# Tuning a nanobody against a DUF2325 protein

The target is a DUF2325 domain-containing protein from Fusobacteriaceae, possibly just one domain of it. Its site combines helix, strand and loop, with a greasy patch bordered by charges.

Target sequence: MIAIIGGIKGIEREYKNLMDEYNLRCRIYNKTCPSFQKKIKNCEACILFTNTVSHKLSLSCTKICKKNNIKLIRVHSSSLNKLKESLCEICKGCS

Starting nanobody: EVQLVESGGGVVQPGGSLRLSCVASRITGGIFAMAWYRQTPGNQRDWLATIISGIGTNYADSVKGRFTVSRDNAKNTVYLQMNSLRPEDTALYYCRDTLNGYWGQGTLVTVSS

Here is the predicted structure of the unmutated complex.
Amino acid sequence: MIAIIGGIKGIEREYKNLMDEYNLRCRIYNKTCPSFQKKIKNCEACILFTNTVSHKLSLSCTKICKKNNIKLIRVHSSSLNKLKESLCEICKGCS
Amino acid sequence: EVQLVESGGGVVQPGGSLRLSCVASRITGGIFAMAWYRQTPGNQRDWLATIISGIGTNYADSVKGRFTVSRDNAKNTVYLQMNSLRPEDTALYYCRDTLNGYWGQGTLVTVSS
């Protein structure tokens, strides 16, 4: 399971559909919650959309990933096209 | 700094099989995504297969059904099992950490009678 941190509100289904094309299951987190660390500590990786996430959420995500040796992938745009470019590079060797 | 070392290349007859290994060292938190590529002289590196930690695998159409990628988490090693080899599979084979962009130095596979 991959945690997606931030992103454009209202297009969560489109993010999930894109992740499914690469056989990746995901959960989307737009804000911190009381059990945030428990929810993401067993993820294989976190995708952090740096342009749409609060500083507090970004710091929290970064600390949890470092503490638990979770791969942190920083994506500077929350667009579907940018997520697709990143996934293609990681999963299918697109160039 | 991640270091990737491929091994297992060699000379094999058409129809034969070969297993390549890619050992990753100095990697934090294990391997998330590892891919195999190959290159013939004068051409770009061609993507063959990717394995993604705990999730699955993707294959190029040219090798689907003949090549299988797998991993051994305890050894930080990724394998490429190549079956039904053909002369056109002759190439230098590379592994790549696709998250971090690191390449190995390659291992040569020659398929000839």

Numbering is sequential along each chain, with no antibody scheme. Every structure and binding outcome here is computed, not measured.

Changes are always to the nanobody, and the residues they contact are the target's. Each variant is built on and compared with the reference, the best design so far.

## 1. Is predicted binding lower or higher after Phe32Tyr and Ser53Val?

Lower, with no reliable pose. In CDR1, Phe32 nestles against Ile2, Glu44, Ala45, Lys71 and Ile90, where an added hydroxyl may be awkward to bury. Ser53, in CDR2, only grazes Glu44.

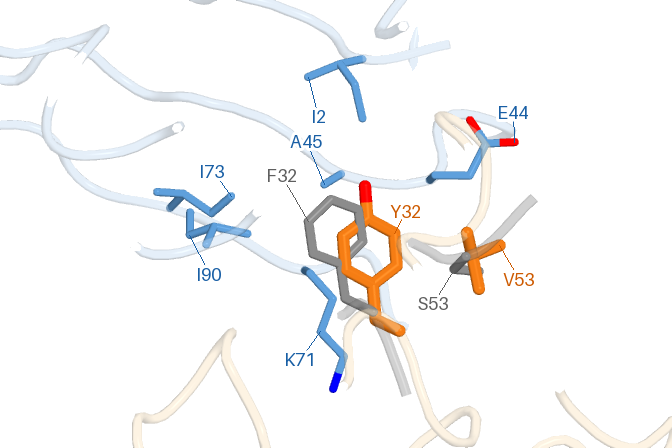
Phe32Tyr and Ser53Val overlaid on the reference pose near Ile2, Glu44 and Ile90, with old side chains gray, new ones orange and target residues blue. Here and below, any dashes link polar atoms that lie close in one sampled model; the discussion ignores those that don't recur across predictions.

## 2. Do Thr98Tyr and Leu99Val gain or lose predicted affinity?

They lose it, and docking becomes uncertain. In CDR3, Thr98 hydrogen-bonds to Ile90's backbone, while Leu99 rests on Lys71, Ile73 and Ile90. Tyrosine may crowd the first spot, and valine underfill the second.

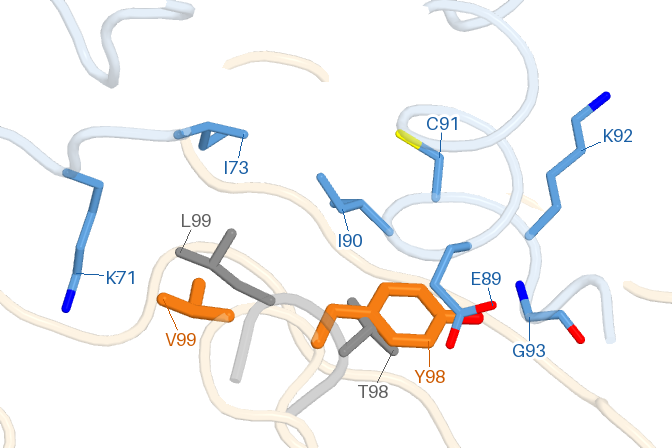
Thr98Tyr and Leu99Val overlaid on the reference pose near Lys71, Ile73 and Ile90.

## 3. Which way do Ser53Leu and Asn100Tyr push modelled binding?

Downward, leaving no dependable pose. Ser53 hardly reaches Glu44 and CDR3's Asn100 has no steady partner, so the contacts don't explain the drop.

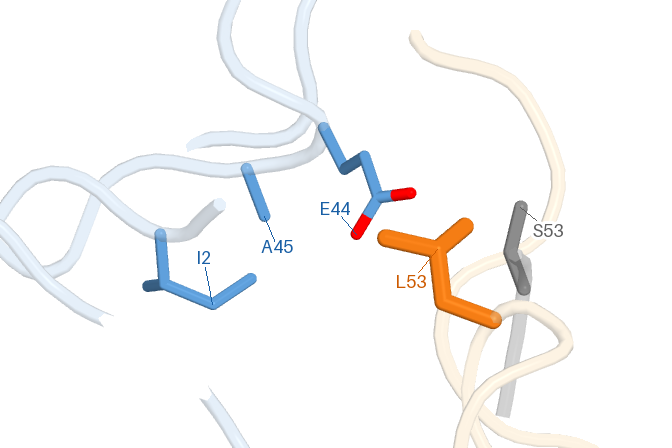
Ser53Leu near Ile2, Glu44 and Ala45.

## 4. Do Phe32Trp and Ile55Tyr outperform the reference at predicted binding?

No, they underperform, without a convincing placement. Phe32 fills the greasy patch, and CDR2's Ile55 leans on Ile2 and Leu24. Either replacement may be too bulky.

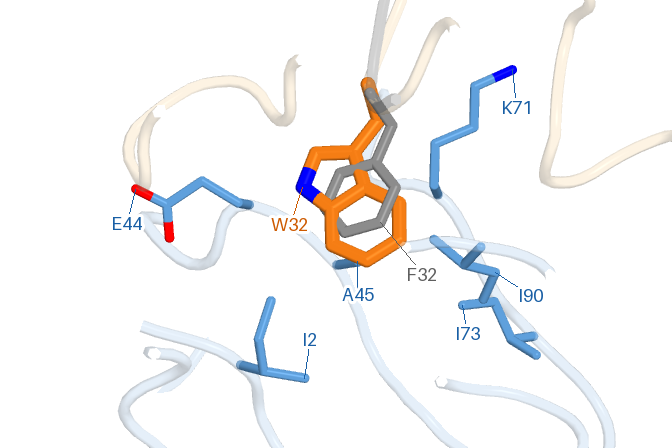
Phe32Trp near Ile2, Ala45, Ile73 and Ile90.

## 5. Is computed binding lower or higher after Ala33Thr and Thr98Leu?

Lower, and the pose is unresolved. CDR1's Ala33 just brushes Ile90. Leucine lacks Thr98's hydroxyl, so it probably forfeits the hydrogen bond to Ile90's backbone.

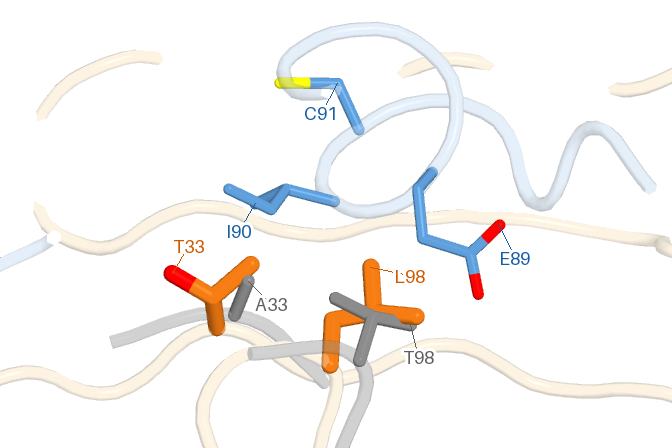
Ala33Thr and Thr98Leu overlaid on the reference pose near Glu89, Ile90 and Cys91.

## 6. Do Ile52Thr and Asn100Asp gain or lose expected affinity?

They gain it, and this variant becomes the reference. Where Asn100 had no steady partner, aspartate forms a salt bridge with Lys71. In CDR2, Thr52 only skims Leu24 and Cys91, which isoleucine pressed against. Ile55 also leaves Ile2 and Leu24, and Gly30 loses its backbone hydrogen bond to Lys71. The charge pair plausibly outweighs these losses, though neither change is tested alone.

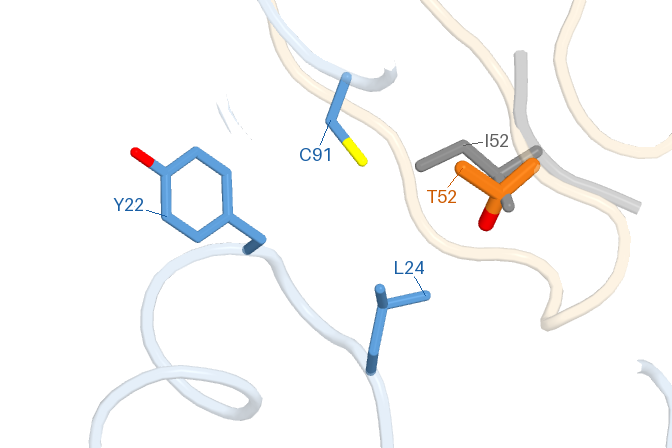
Ile52Thr near Tyr22, Leu24 and Cys91.

## 7. In which direction do Gly29Tyr and Ala33Val move predicted binding?

Sharply downward, with no trustworthy pose. These CDR1 residues only graze the target, Gly29 at Asn69 and Ala33 at Ile90. Larger side chains might distort the loop carrying Phe32.

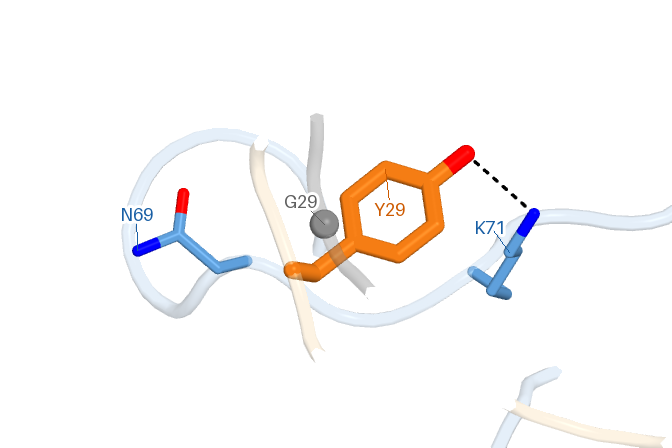
Gly29Tyr near Asn69 and Lys71.

## 8. Do Gly54Val and Leu99Ile beat the reference at modelled binding?

No, they fall far short, and docking is doubtful. Isoleucine branches earlier than leucine and may fit Lys71, Ile73 and Ile90 less well. Gly54, just touching Glu44, may give CDR2 useful flexibility.

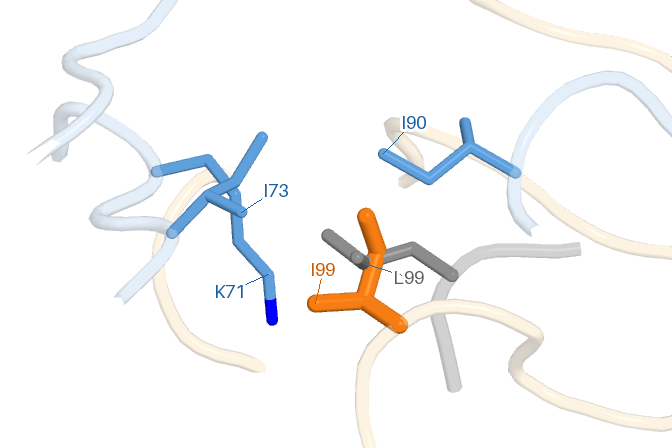
Leu99Ile near Lys71, Ile73 and Ile90.

## 9. Is expected binding lower or higher after Ser53Val and Asn58Val?

Much lower. Val53 lies against Glu44, as serine does in this reference, while CDR2's position 58 trades Lys92 for Gly93. Ala33 settles onto Ile90, but Phe32 leaves Ile2, and backbone hydrogen bonds vanish between Thr50 and Cys91 and between Thr57 and Asn23. These indirect losses may explain the drop.

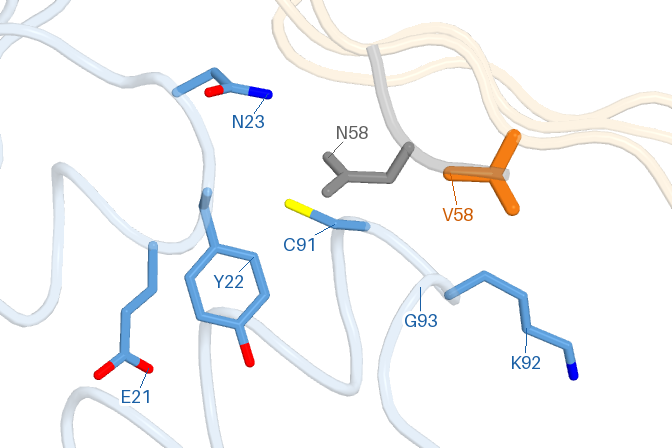
Asn58Val near Tyr22, Lys92 and Gly93.

## 10. Do Gly54Arg and Leu99Met gain or lose computed affinity?

They lose it. Arg54 turns a faint touch on Glu44 into packing, a salt bridge and a backbone hydrogen bond, and Met99 keeps leucine's partners. The contacts don't account for the loss, though both long side chains may be costly to immobilize.

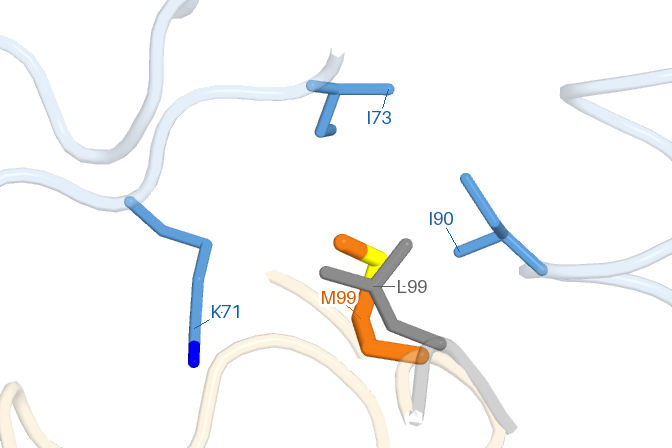
Leu99Met near Lys71, Ile73 and Ile90.

## 11. Which way do Thr50Asp and Ser53Arg push predicted binding?

Steeply downward, and no clear pose emerges. CDR2's Thr50 sits against Cys91 and hydrogen-bonds to its backbone, a snug setting that may not suit a charge. Arginine could in principle pair with Glu44, which Ser53 touches, but no benefit shows.

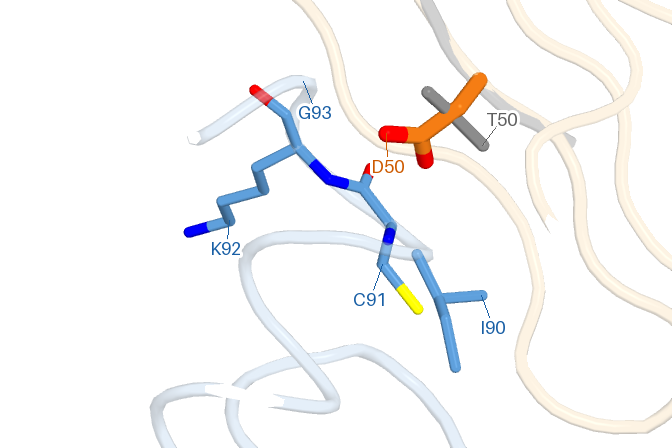
Thr50Asp overlaid on the reference pose near Ile90, Cys91 and Lys92.

## 12. Do Thr50Ile and Ser53Asn outperform the reference at computed binding?

No, they badly underperform, with uncertain placement. Asn53 stays polar at the position beside Glu44. Isoleucine keeps threonine's branching but lacks its hydroxyl, which suggests that packing alone is not enough at Cys91.

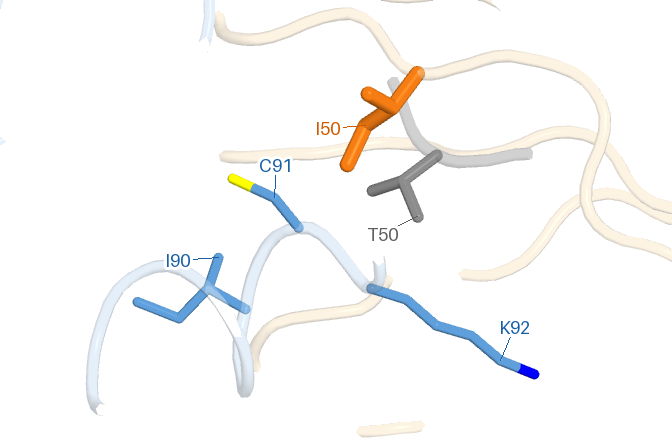
Thr50Ile near Ile90, Cys91 and Lys92.

## 13. Is modelled binding lower or higher after Thr50Leu and Thr57Gln?

Far lower, without a credible pose. Thr57, in CDR2, makes a backbone hydrogen bond with Asn23 that glutamine might disturb. Leu50, like the other replacements there, removes the hydroxyl that probably holds Cys91.

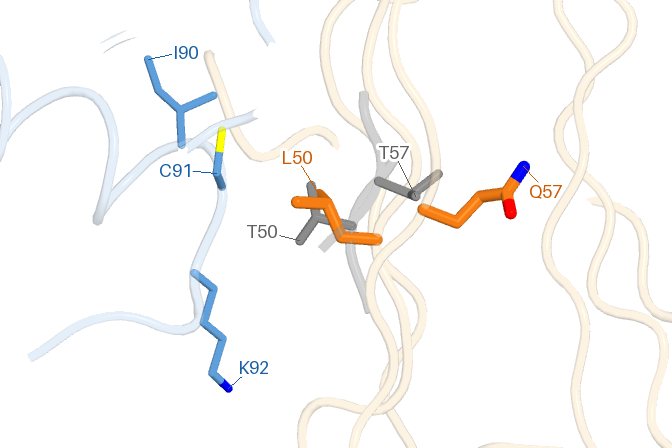
Thr50Leu and Thr57Gln, with target residues Ile90, Cys91 and Lys92.

## 14. Do Ala33Val and Gly54Glu gain or lose predicted affinity?

They lose a great deal, and the pose is unreliable. Valine adds bulk where Ala33 brushes Ile90. Glu54 gives up glycine's flexibility and may also repel nearby Glu44.

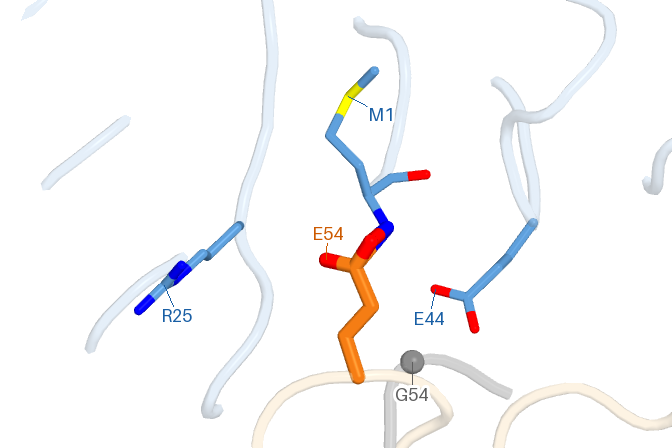
Gly54Glu near Met1, Arg25 and Glu44.

## 15. In which direction do Phe32Leu and Thr98Phe move expected binding?

Strongly downward, with docking unresolved. Phe32 now covers Ile2, Ala45, Lys71, Ile73 and Ile90, a surface leucine may not match. Phe98 has no hydroxyl to offer Ile90's backbone.

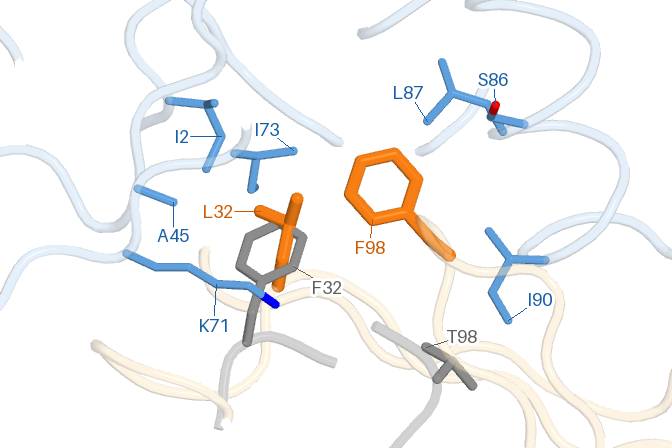
Phe32Leu and Thr98Phe near Ala45, Ile73 and Ile90.

## 16. Do Asn58Tyr and Thr98Ala outdo the reference at predicted binding?

No, they trail far behind, lacking a firm pose. Tyrosine may crowd Asn58's spot against Lys92. Both smaller and larger replacements for Thr98 have now appeared in weaker variants, which points to its specific hydrogen bond with Ile90.

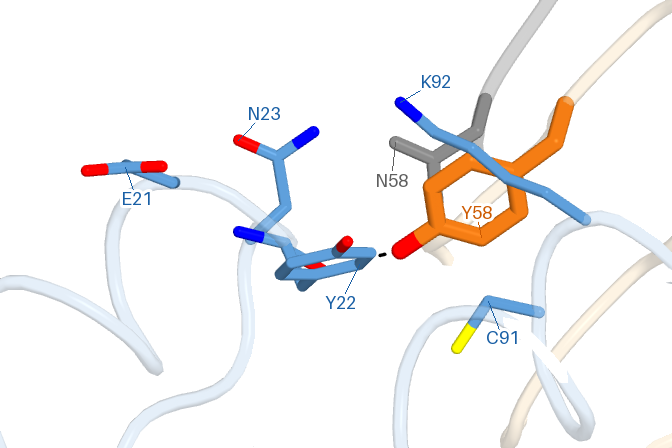
Asn58Tyr near Tyr22, Cys91 and Lys92.

## 17. Is computed binding lower or higher after Gly30Arg and Ser53Val?

Higher, making this the new reference. CDR1's Gly30 had no steady contact, whereas arginine reaches Glu44 for a salt bridge. Val53 keeps serine's packing against that same residue. The new charge pair is the likelier cause, although the changes arrive together.

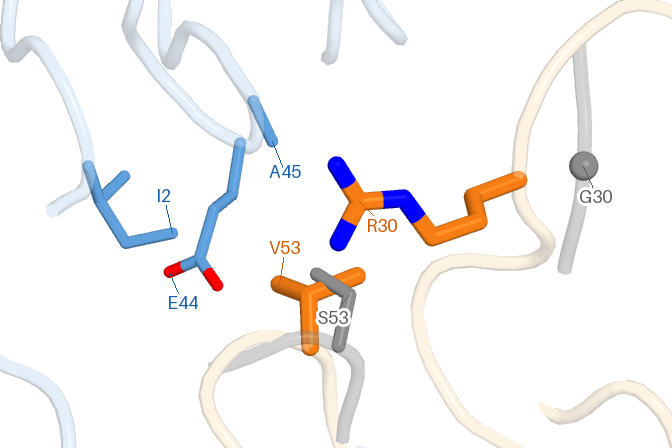
Gly30Arg and Ser53Val near Ile2, Glu44 and Ala45.

## 18. Do Ile55His and Asn58Val gain or lose modelled affinity?

They gain substantially, and both are kept. His55 lightly touches Asn23, where isoleucine had no steady contact, and Val58 swaps asparagine's Lys92 contact for Tyr22 and Gly93. Thr52 now hydrogen-bonds to Tyr22's backbone, Phe32 reaches Leu24 and Thr28 meets Asn69. Backbone hydrogen bonds from Gly54 to Glu44 and from Thr57 to Asn23 disappear.

CDR2 appears to resettle around Tyr22, whose ring suits a nonpolar neighbor. Val53 and Val58 fared badly together in variant 9, so their value seems to depend on context, here including Arg30 and His55.

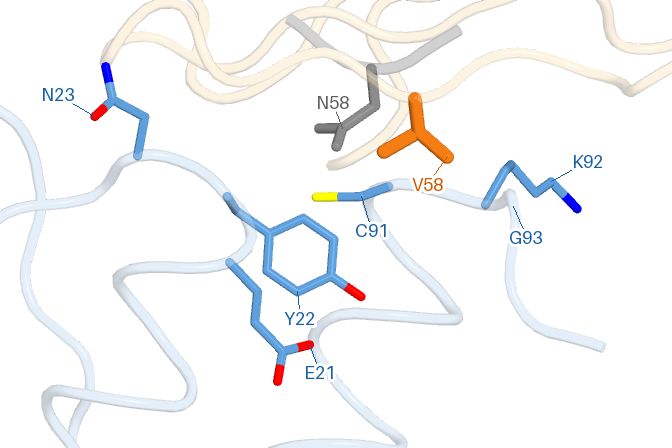
Asn58Val near Tyr22, Lys92 and Gly93.

## The resulting design

Variant 18 is the best overall, with a confidently modelled interface and far better predicted binding than the start. It carries Gly30Arg, Ile52Thr, Ser53Val, Ile55His, Asn58Val and Asn100Asp.

Final nanobody: EVQLVESGGGVVQPGGSLRLSCVASRITGRIFAMAWYRQTPGNQRDWLATITVGHGTVYADSVKGRFTVSRDNAKNTVYLQMNSLRPEDTALYYCRDTLDGYWGQGTLVTVSS

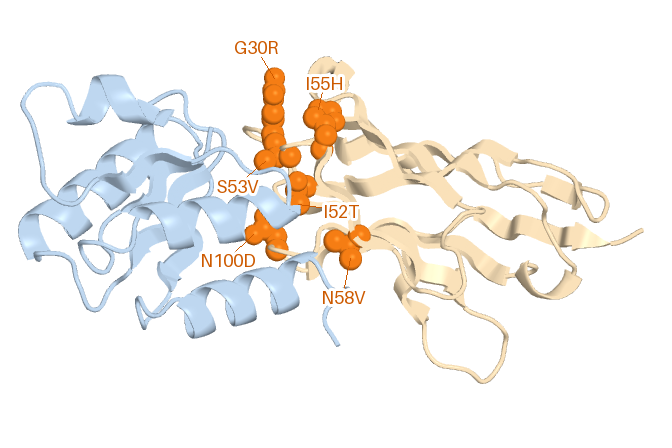
The final complex, with the target pale blue, the nanobody pale orange and changed side chains as orange spheres.

## What this target wants

The predictions favor a closely fitted hydrophobic center. The binder's Phe32 covers the target's Leu24, Ala45, Ile73 and Ile90, with Leu99 alongside and framework Trp47 against Lys92 and Gly93. Small hydroxyl side chains suit the exposed target backbone: Thr50 bonds to Cys91, Thr98 to Ile90 and Thr52 to Tyr22.

At the rim, they favor complementary charges, with the binder's Arg30 meeting Glu44 and Asp100 meeting Lys71. The rest of CDR2 does best with glycine at 54, valine at 53 and, in the company of His55, a compact nonpolar Val58 against the target's Tyr22.

They disfavor replacing the binder's Phe32, Thr50, Thr98 or Leu99, and enlarging Ala33 or Gly54, although every such change was tested alongside another. Even a new salt bridge, as Arg54 shows, does not guarantee better predicted binding.